Designing a minibinder for a MarR-type protein

A histidine sits in a loop of this target, an HTH MarR-type domain-containing protein from Geobacteraceae, between helices rich in methionine and isoleucine. A 73-residue minibinder began with two helices laid across this surface. All structures and outcomes here are computed predictions, not assay results.

Target: MEILHSGNMNDTIKKNIDAKTERQARELMLRMARIIESIIIPGKHPLPDLAVTPREINVMLLLGDKGETTMTELAAAIDAPLSTVTRIADKLERKGLILRSRSDRDRRIVVVAASEKGQMLHNSMREHQLAVSHKMLELLGHDEREVFLGLMAKMANGLGEVNR

Starting binder: DDSYRRFRRRWRELERELERAFREYQRLLRRYRRGEGVSRREVERALKRVLRALVKMWDHVQEYNYSYYLNAQ

Backbone model:
Amino acid sequence: MEILHSGNMNDTIKKNIDAKTERQARELMLRMARIIESIIIPGKHPLPDLAVTPREINVMLLLGDKGETTMTELAAAIDAPLSTVTRIADKLERKGLILRSRSDRDRRIVVVAASEKGQMLHNSMREHQLAVSHKMLELLGHDEREVFLGLMAKMANGLGEVNR
Amino acid sequence: DDSYRRFRRRWRELERELERAFREYQRLLRRYRRGEGVSRREVERALKRVLRALVKMWDHVQEYNYSYYLNAQ
């Protein structure tokens, strides 16, 4: 659902009129930023001259989760032109993070998968994210966990409709 | 250590961006509710800038974490 729908947008805006709600919205936003920050991996990091872009990272996450995919499917999944995906694939392949080959079913189709190194990177990132999530749940009592997950689901569903 | 300092410097920039975007969103929202010449579209664009700032912060963390594992392997 687009924010542009007149009735829904006007109702939402009018309901957010008091000063308390505005302070709570700011607090929520800042607390979300703090939670995002807490996901960083502590400890020494080598200085990266190995810059990777958010799109390149997202490609690796997709391949690590989905496995083998076609270049066309990958382009659709990251909402990018095929030419852009090709450049990303070229860079990741040079870093040894992906493998490209031709489909056994149709040799005109190029398929892409994470390499062993790429899969290890993906698994490491995933394990870290889950460890942080586990730690966050440990801060909550049993009853609080279910309430929290329910509220997060409610917000995620509602925001998905607004951004459409 | 130097990598973390660079991360923190960029993070502070992103925090300021988020705060500016939010203040602008609140200002436009208040004017829209008062009928003071702000369109619905302007409010919606300001809200999207707030969300974009959060996405940039997420991306910055992912870039930092990814570089750690990329160099460790």

A script chose the mutations. Each variant was made from the current lead, the best design so far, and compared with it.

Variant 1. E63V changed a glutamate in the binder's second helix that rested against target Pro54. The mutation was predicted to be harmless, and the starting design remained the lead. Valine kept that contact and reached target Ile57, suggesting that the charge was dispensable.

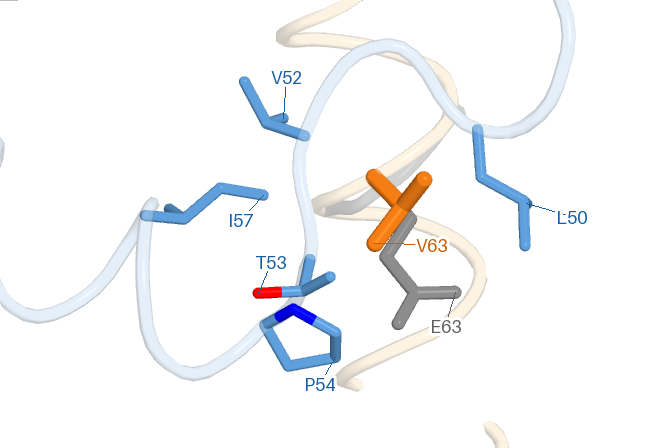
E63V near target Pro54 and Ile57, with the old side chain gray, the new one orange and target residues blue. These views use one predicted model apiece and draw its polar contacts as dashes; a bond that most other predictions lack is treated as absent in the text.

Variant 2. E44F replaced a second-helix glutamate that had no lasting contact with the target. The variant ranked level with the lead and was set aside. Phenylalanine found target Val162, but hydrogen bonds from the binder's first helix to target Glu22 and Glu37 disappeared.

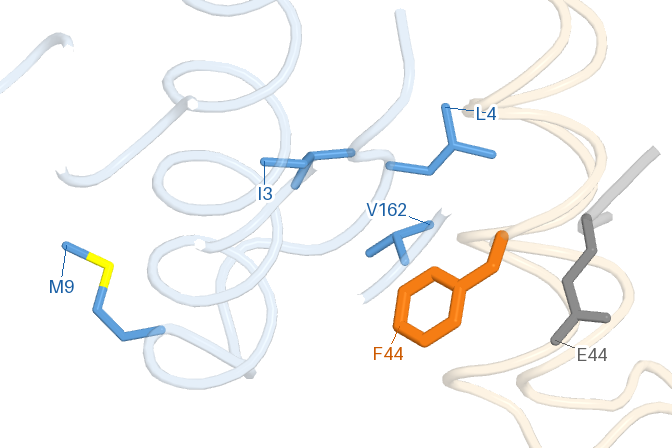
E44F with target Met9 and Val162.

Variant 3. R33S, E44M and L54I came together. Binder Arg33, in the first helix, had touched target Ile17, Glu44 had no steady partner, and Leu54 grazed target Met29, Met32 and Ile36. The ranking hardly moved, so the lead stayed. Serine and isoleucine made only faint contacts, while methionine reached target Val162, again without evident benefit.

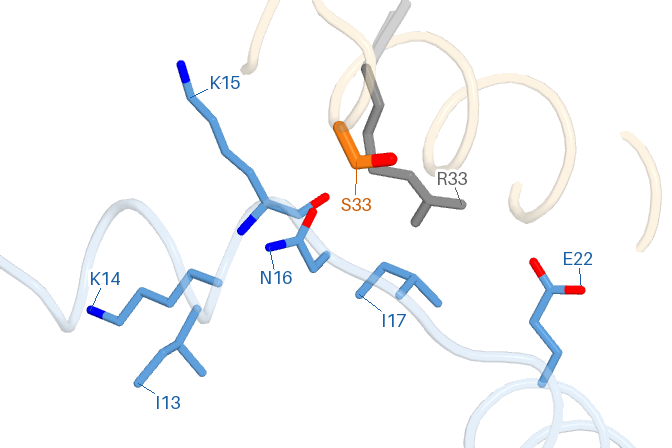
R33S near target Ile17 and Glu22.

Variant 4. Y69L altered a tyrosine near the binder's C-terminus that lay against target Ile41, Leu121, Ser124, Met125 and His128 and hydrogen-bonded to the Ser124 backbone. It ranked better and became the current lead. Leucine gave up that bond and His128 but kept the other neighbors. This largely greasy patch may suit a compact aliphatic side chain better than a phenol ring.

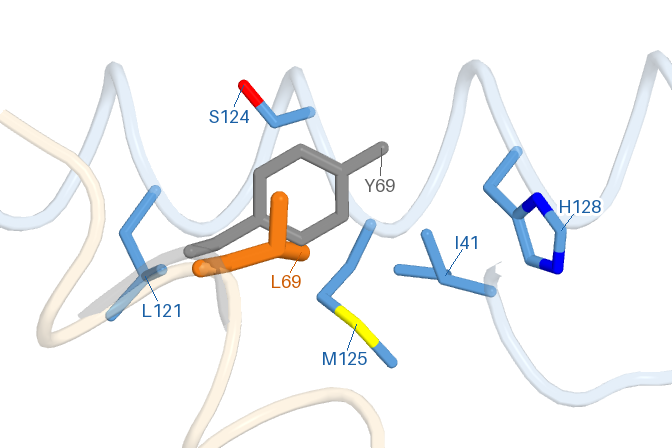
Y69L among target Ile41, Leu121, Ser124, Met125 and His128.

Variant 5. V43K changed a binder valine with no steady partner, and Y68F removed the hydroxyl from a tyrosine lying on target Ile41 and His45. The pair was predicted to be harmless but was not kept. Lysine found no partner either. Phenylalanine held the old contacts and added target Lys44, so the ring was probably enough.

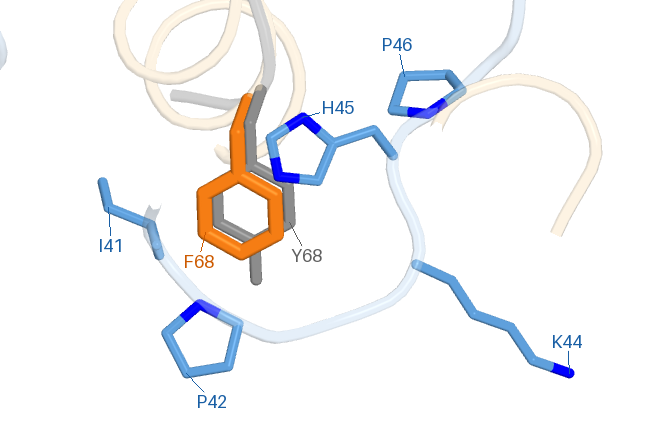
Y68F beside target Ile41, Lys44 and His45.

Variant 6. W58Y was combined with E63V. Binder Trp58 only brushed target Ile36 and Ile39, while Glu63 sat against target Pro54 and Ile57. This variant ranked far better and took the lead. Tyrosine added a faint touch on target Gln129, and valine kept the glutamate's neighbors, which hardly explains the gain. E63V alone had been neutral in an earlier background, hinting at W58Y or the combination.

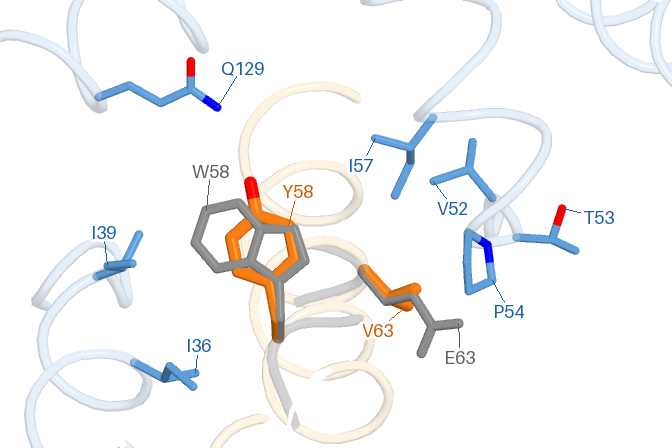
E63V and W58Y with target Ile36, Ile39, Pro54, Ile57 and Gln129.

Variant 7. K48I and L70E both altered the second helix. Binder Lys48 had hydrogen-bonded to the backbone of target Val162 and Arg164, and Leu70 leaned on target Leu121. The variant ranked worse and was dropped. Isoleucine could not make those bonds and just skimmed target Asn163. Glutamate formed a salt bridge with target Lys95 but came close to the like-charged Asp49. Either change could have been costly.

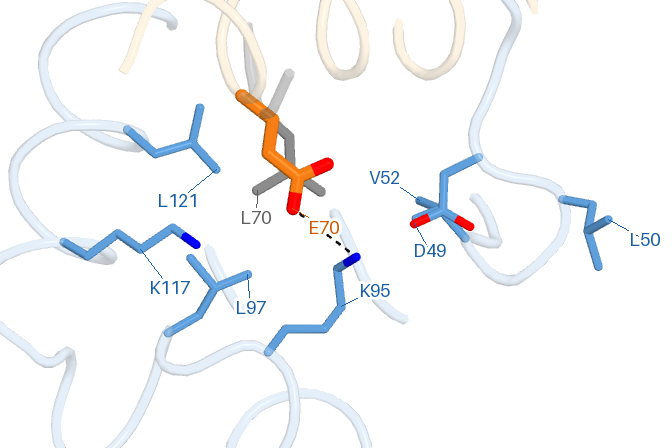
L70E near target Asp49, Lys95 and Leu121.

Variant 8. F22Y added a hydroxyl to a first-helix phenylalanine nestled against target Ala25, Arg26 and Met29. It was predicted to be very harmful and was discarded. Tyrosine hydrogen-bonded to the backbone of target Glu22 but lost Ala25. Making room for the hydroxyl may have displaced a closely fitted ring.

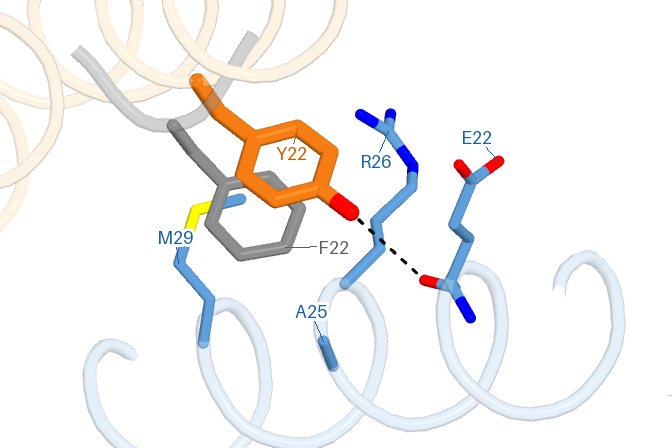
F22Y against target Glu22, Ala25, Arg26 and Met29.

Variant 9. L51S, D59E and N71D changed second-helix residues that touched target Leu159, Pro54 and Pro48, respectively. The result ranked far worse, leaving the lead in place. Serine lost hold of the target, glutamate stayed on Pro54, and aspartate shifted to target Pro46. Losing the leucine's hydrophobic contact was a plausible cause, though it was not isolated.

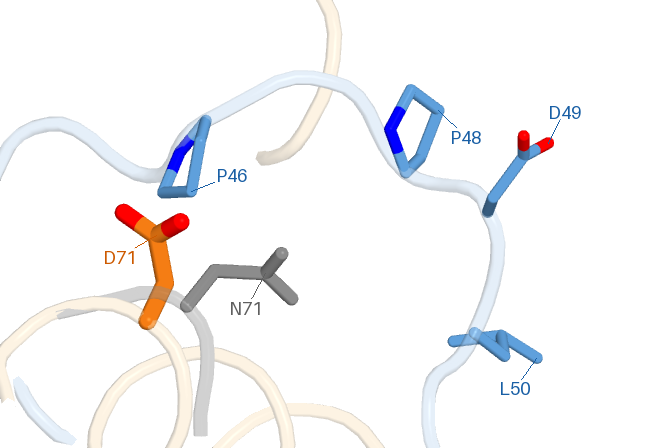
N71D with target Pro46, Pro48 and Asp49.

Variant 10. F22M was paired with N65K. Binder Phe22 covered target Ala25, Arg26 and Met29, while Asn65 hydrogen-bonded to the backbone of target Ile39 and Ile41. Together the mutations were predicted to be very harmful and were dropped. No reliable binding arrangement emerged. Methionine lacks the flat ring and lysine lacks the amide, so either might have undone an anchor.

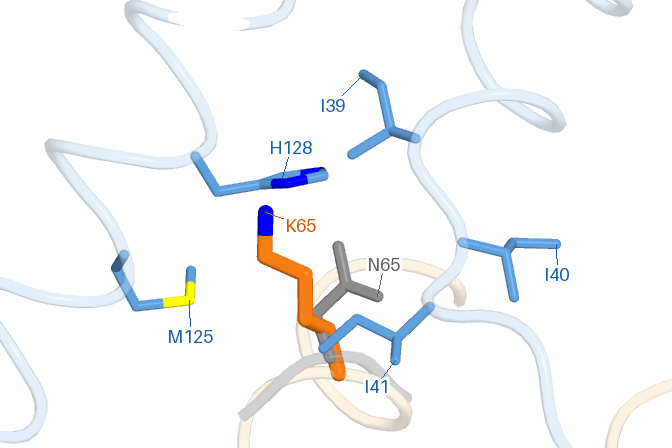
N65K near target Ile39, Ile40, Ile41 and Met125.

Variant 11. Y66F and L70A trimmed side chains a helical turn apart. Binder Tyr66 sat among target Val52, Ile57, Met60, Leu121 and Met125, and Leu70 touched Leu121. The pair was predicted to be helpful and became the current lead. Phenylalanine kept those neighbors and added target Leu50 and Leu97, while alanine touched Leu50 and Leu121. Removing a hydroxyl from this oily pocket and bulk from its rim may have allowed a closer fit.

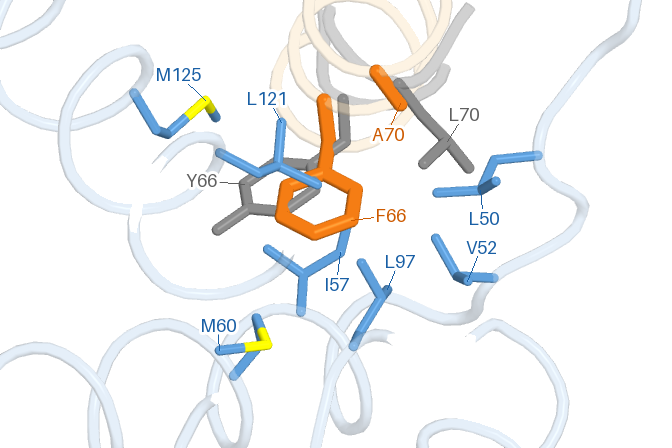
Y66F and L70A among target Leu50, Val52, Ile57, Met60, Leu97, Leu121 and Met125.

Variant 12. L54Y, S67N and A72Q came next. Binder Leu54 touched target Met32, Ser67 hydrogen-bonded to target Asp49 and the Leu50 backbone, and Ala72 had no steady partner. The variant ranked better, and all three mutations were carried forward. Tyrosine spread across target Met29, Met32 and Ile36 and bonded to the Met29 backbone. Asparagine kept the Leu50 bond and lay against target His45 and Asp49, while glutamine stayed unengaged. The tyrosine's fuller fit may have helped, but it was never tested alone.

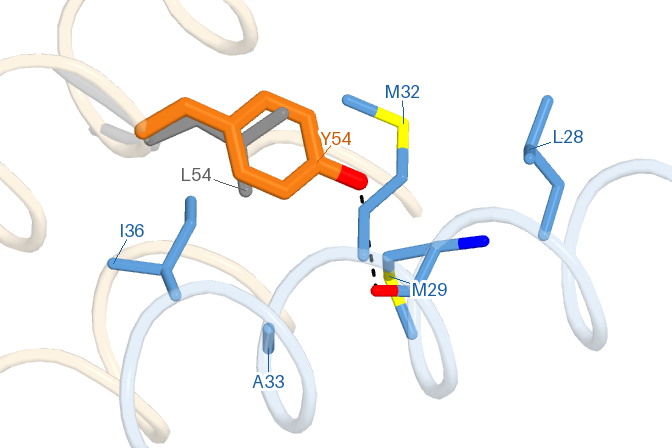
L54Y against target Met29, Met32 and Ile36.

Variant 13. Q26D, F66I and L69E spanned both helices. Binder Gln26 touched target Glu22, Phe66 filled the pocket around target Ile57 and Met60, and Leu69 lay on target Ile41, Ser124 and Met125. This combination ranked far worse and was discarded. The complex could not be modelled with confidence. Placing acids beside a glutamate and on a greasy patch, while shrinking the pocket residue, offered several possible explanations.

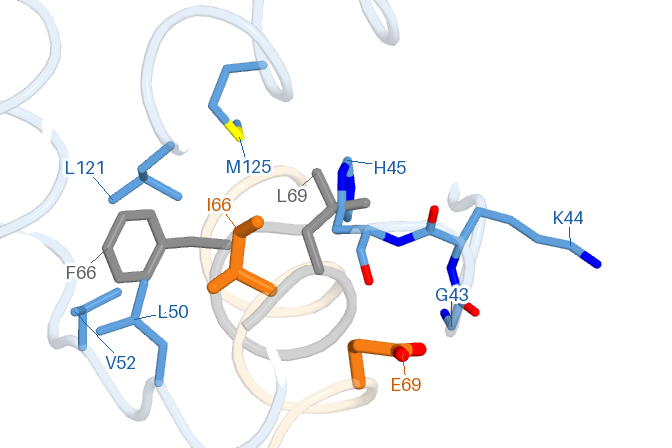
F66I and L69E with target Leu50, Val52, Leu121 and Met125.

Variant 14. R8Y and Y54W replaced binder Arg8, salt-bridged to target Glu37, and Tyr54, bonded to the backbone of target Met29. They were predicted to be harmful, so the lead held. The new tyrosine hydrogen-bonded to Glu37. Tryptophan still covered target Met29, Met32 and Ile36 but lacked the backbone bond, a possible source of the decline.

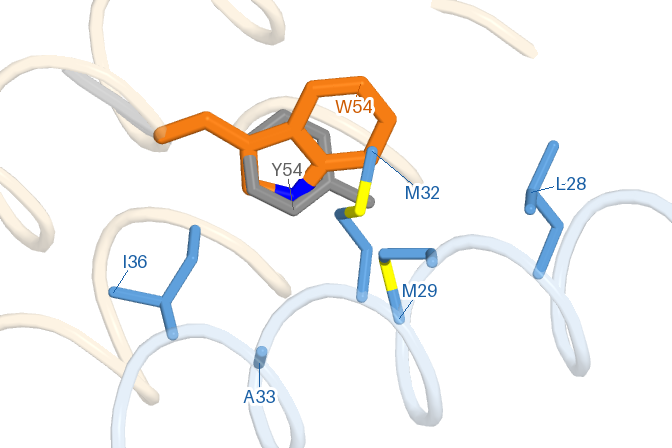
Y54W beside target Met29, Met32 and Ile36.

Variant 15. Q26L and A70L put leucines in place of binder Gln26, which touched target Glu22, and Ala70, which touched target Leu50 and Leu121. The variant ranked worse and was not kept. Binder Leu26 stayed on Glu22, while Leu70 traded the alanine's partners for target Leu97. The binder's N-terminus also lost polar links to target Lys44 and His45. Crowding at position 70 would fit variant 11, although both comparisons included another mutation.

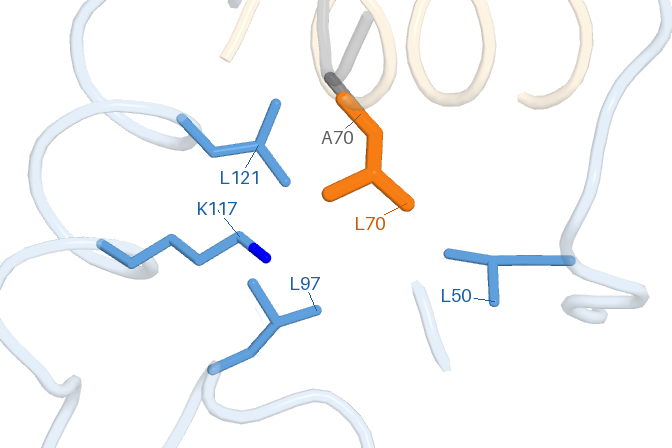
A70L near target Leu50, Leu97 and Leu121.

Variant 16. D1E and R8E changed the binder's first residue, which grazed target Leu47, and the arginine paired with target Glu37. They were predicted to be harmless, and the lead was unchanged. Binder Glu1 remained peripheral, Glu8 had no steady partner, and Trp11 gained a hydrogen bond to target Glu37. The salt bridge seemed dispensable, which cast more suspicion on Y54W in variant 14.

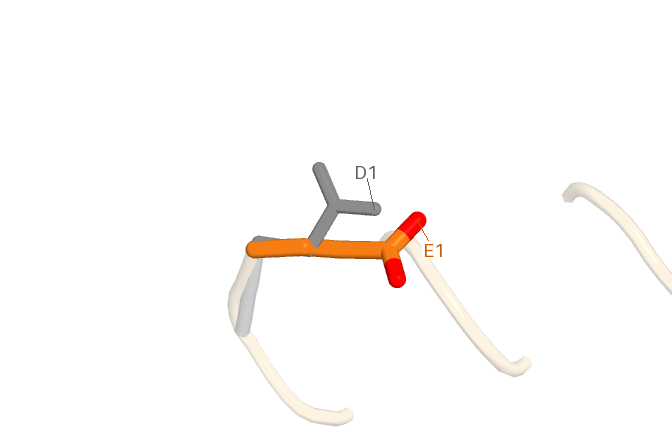
D1E, with no target residue close enough to be drawn.

Variant 17. D59P and V61M replaced binder Asp59, resting on target Pro54, and Val61, tucked against target Ile36, Ile39 and Ile40. The pair ranked far worse and was dropped. No dependable placement on the target was found. Proline may have disrupted the second helix, or methionine may have overfilled the valine's space.

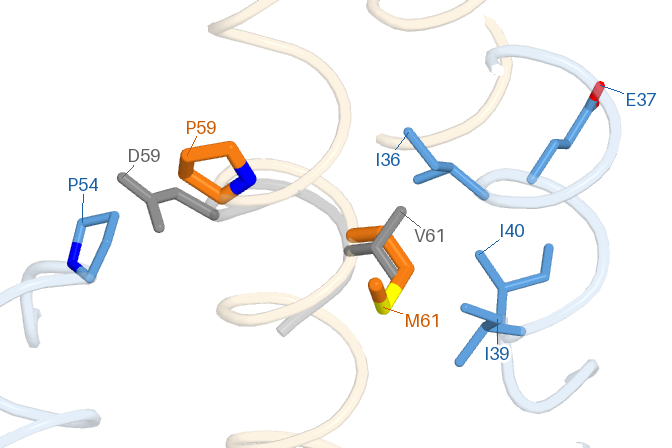
V61M and D59P with target Ile36, Ile39, Ile40 and Pro54.

The best design overall was variant 12, carrying L54Y, W58Y, E63V, Y66F, S67N, Y69L, L70A and A72Q. It ranked far better than the starting binder, with a confidently predicted interface.

Final binder: DDSYRRFRRRWRELERELERAFREYQRLLRRYRRGEGVSRREVERALKRVLRAYVKMYDHVQVYNFNYLANQQ

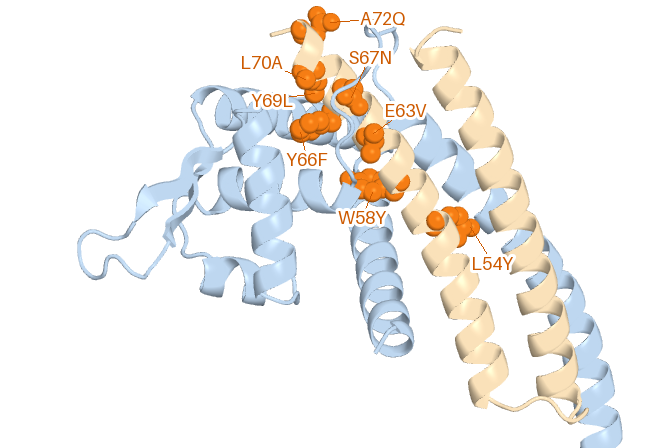
The final complex, with the target pale blue, the binder pale orange and side chains that differ from the start as orange spheres.

The predictions favored closely fitted hydrophobic side chains: binder Phe22 against target Ala25 and Met29, Phe66 in the pocket around target Ile57 and Met60, and Leu69 on target Ile41 and Met125. Mutations made in groups gave less certain support to a small residue at binder position 70, tyrosines at 54 and 58, and keeping Leu51 and Val61. The favored polar contacts mostly reached the target's backbone, from binder Lys48, Tyr54, Asn65 and Asn67. Binder positions 44, 63 and 68 tolerated the changes tried.

The clearest thing to avoid, by these predictions, was a hydroxyl on binder Phe22. Charges at binder positions 65, 69 or 70 and a proline within the second helix also appeared only in variants that ranked worse.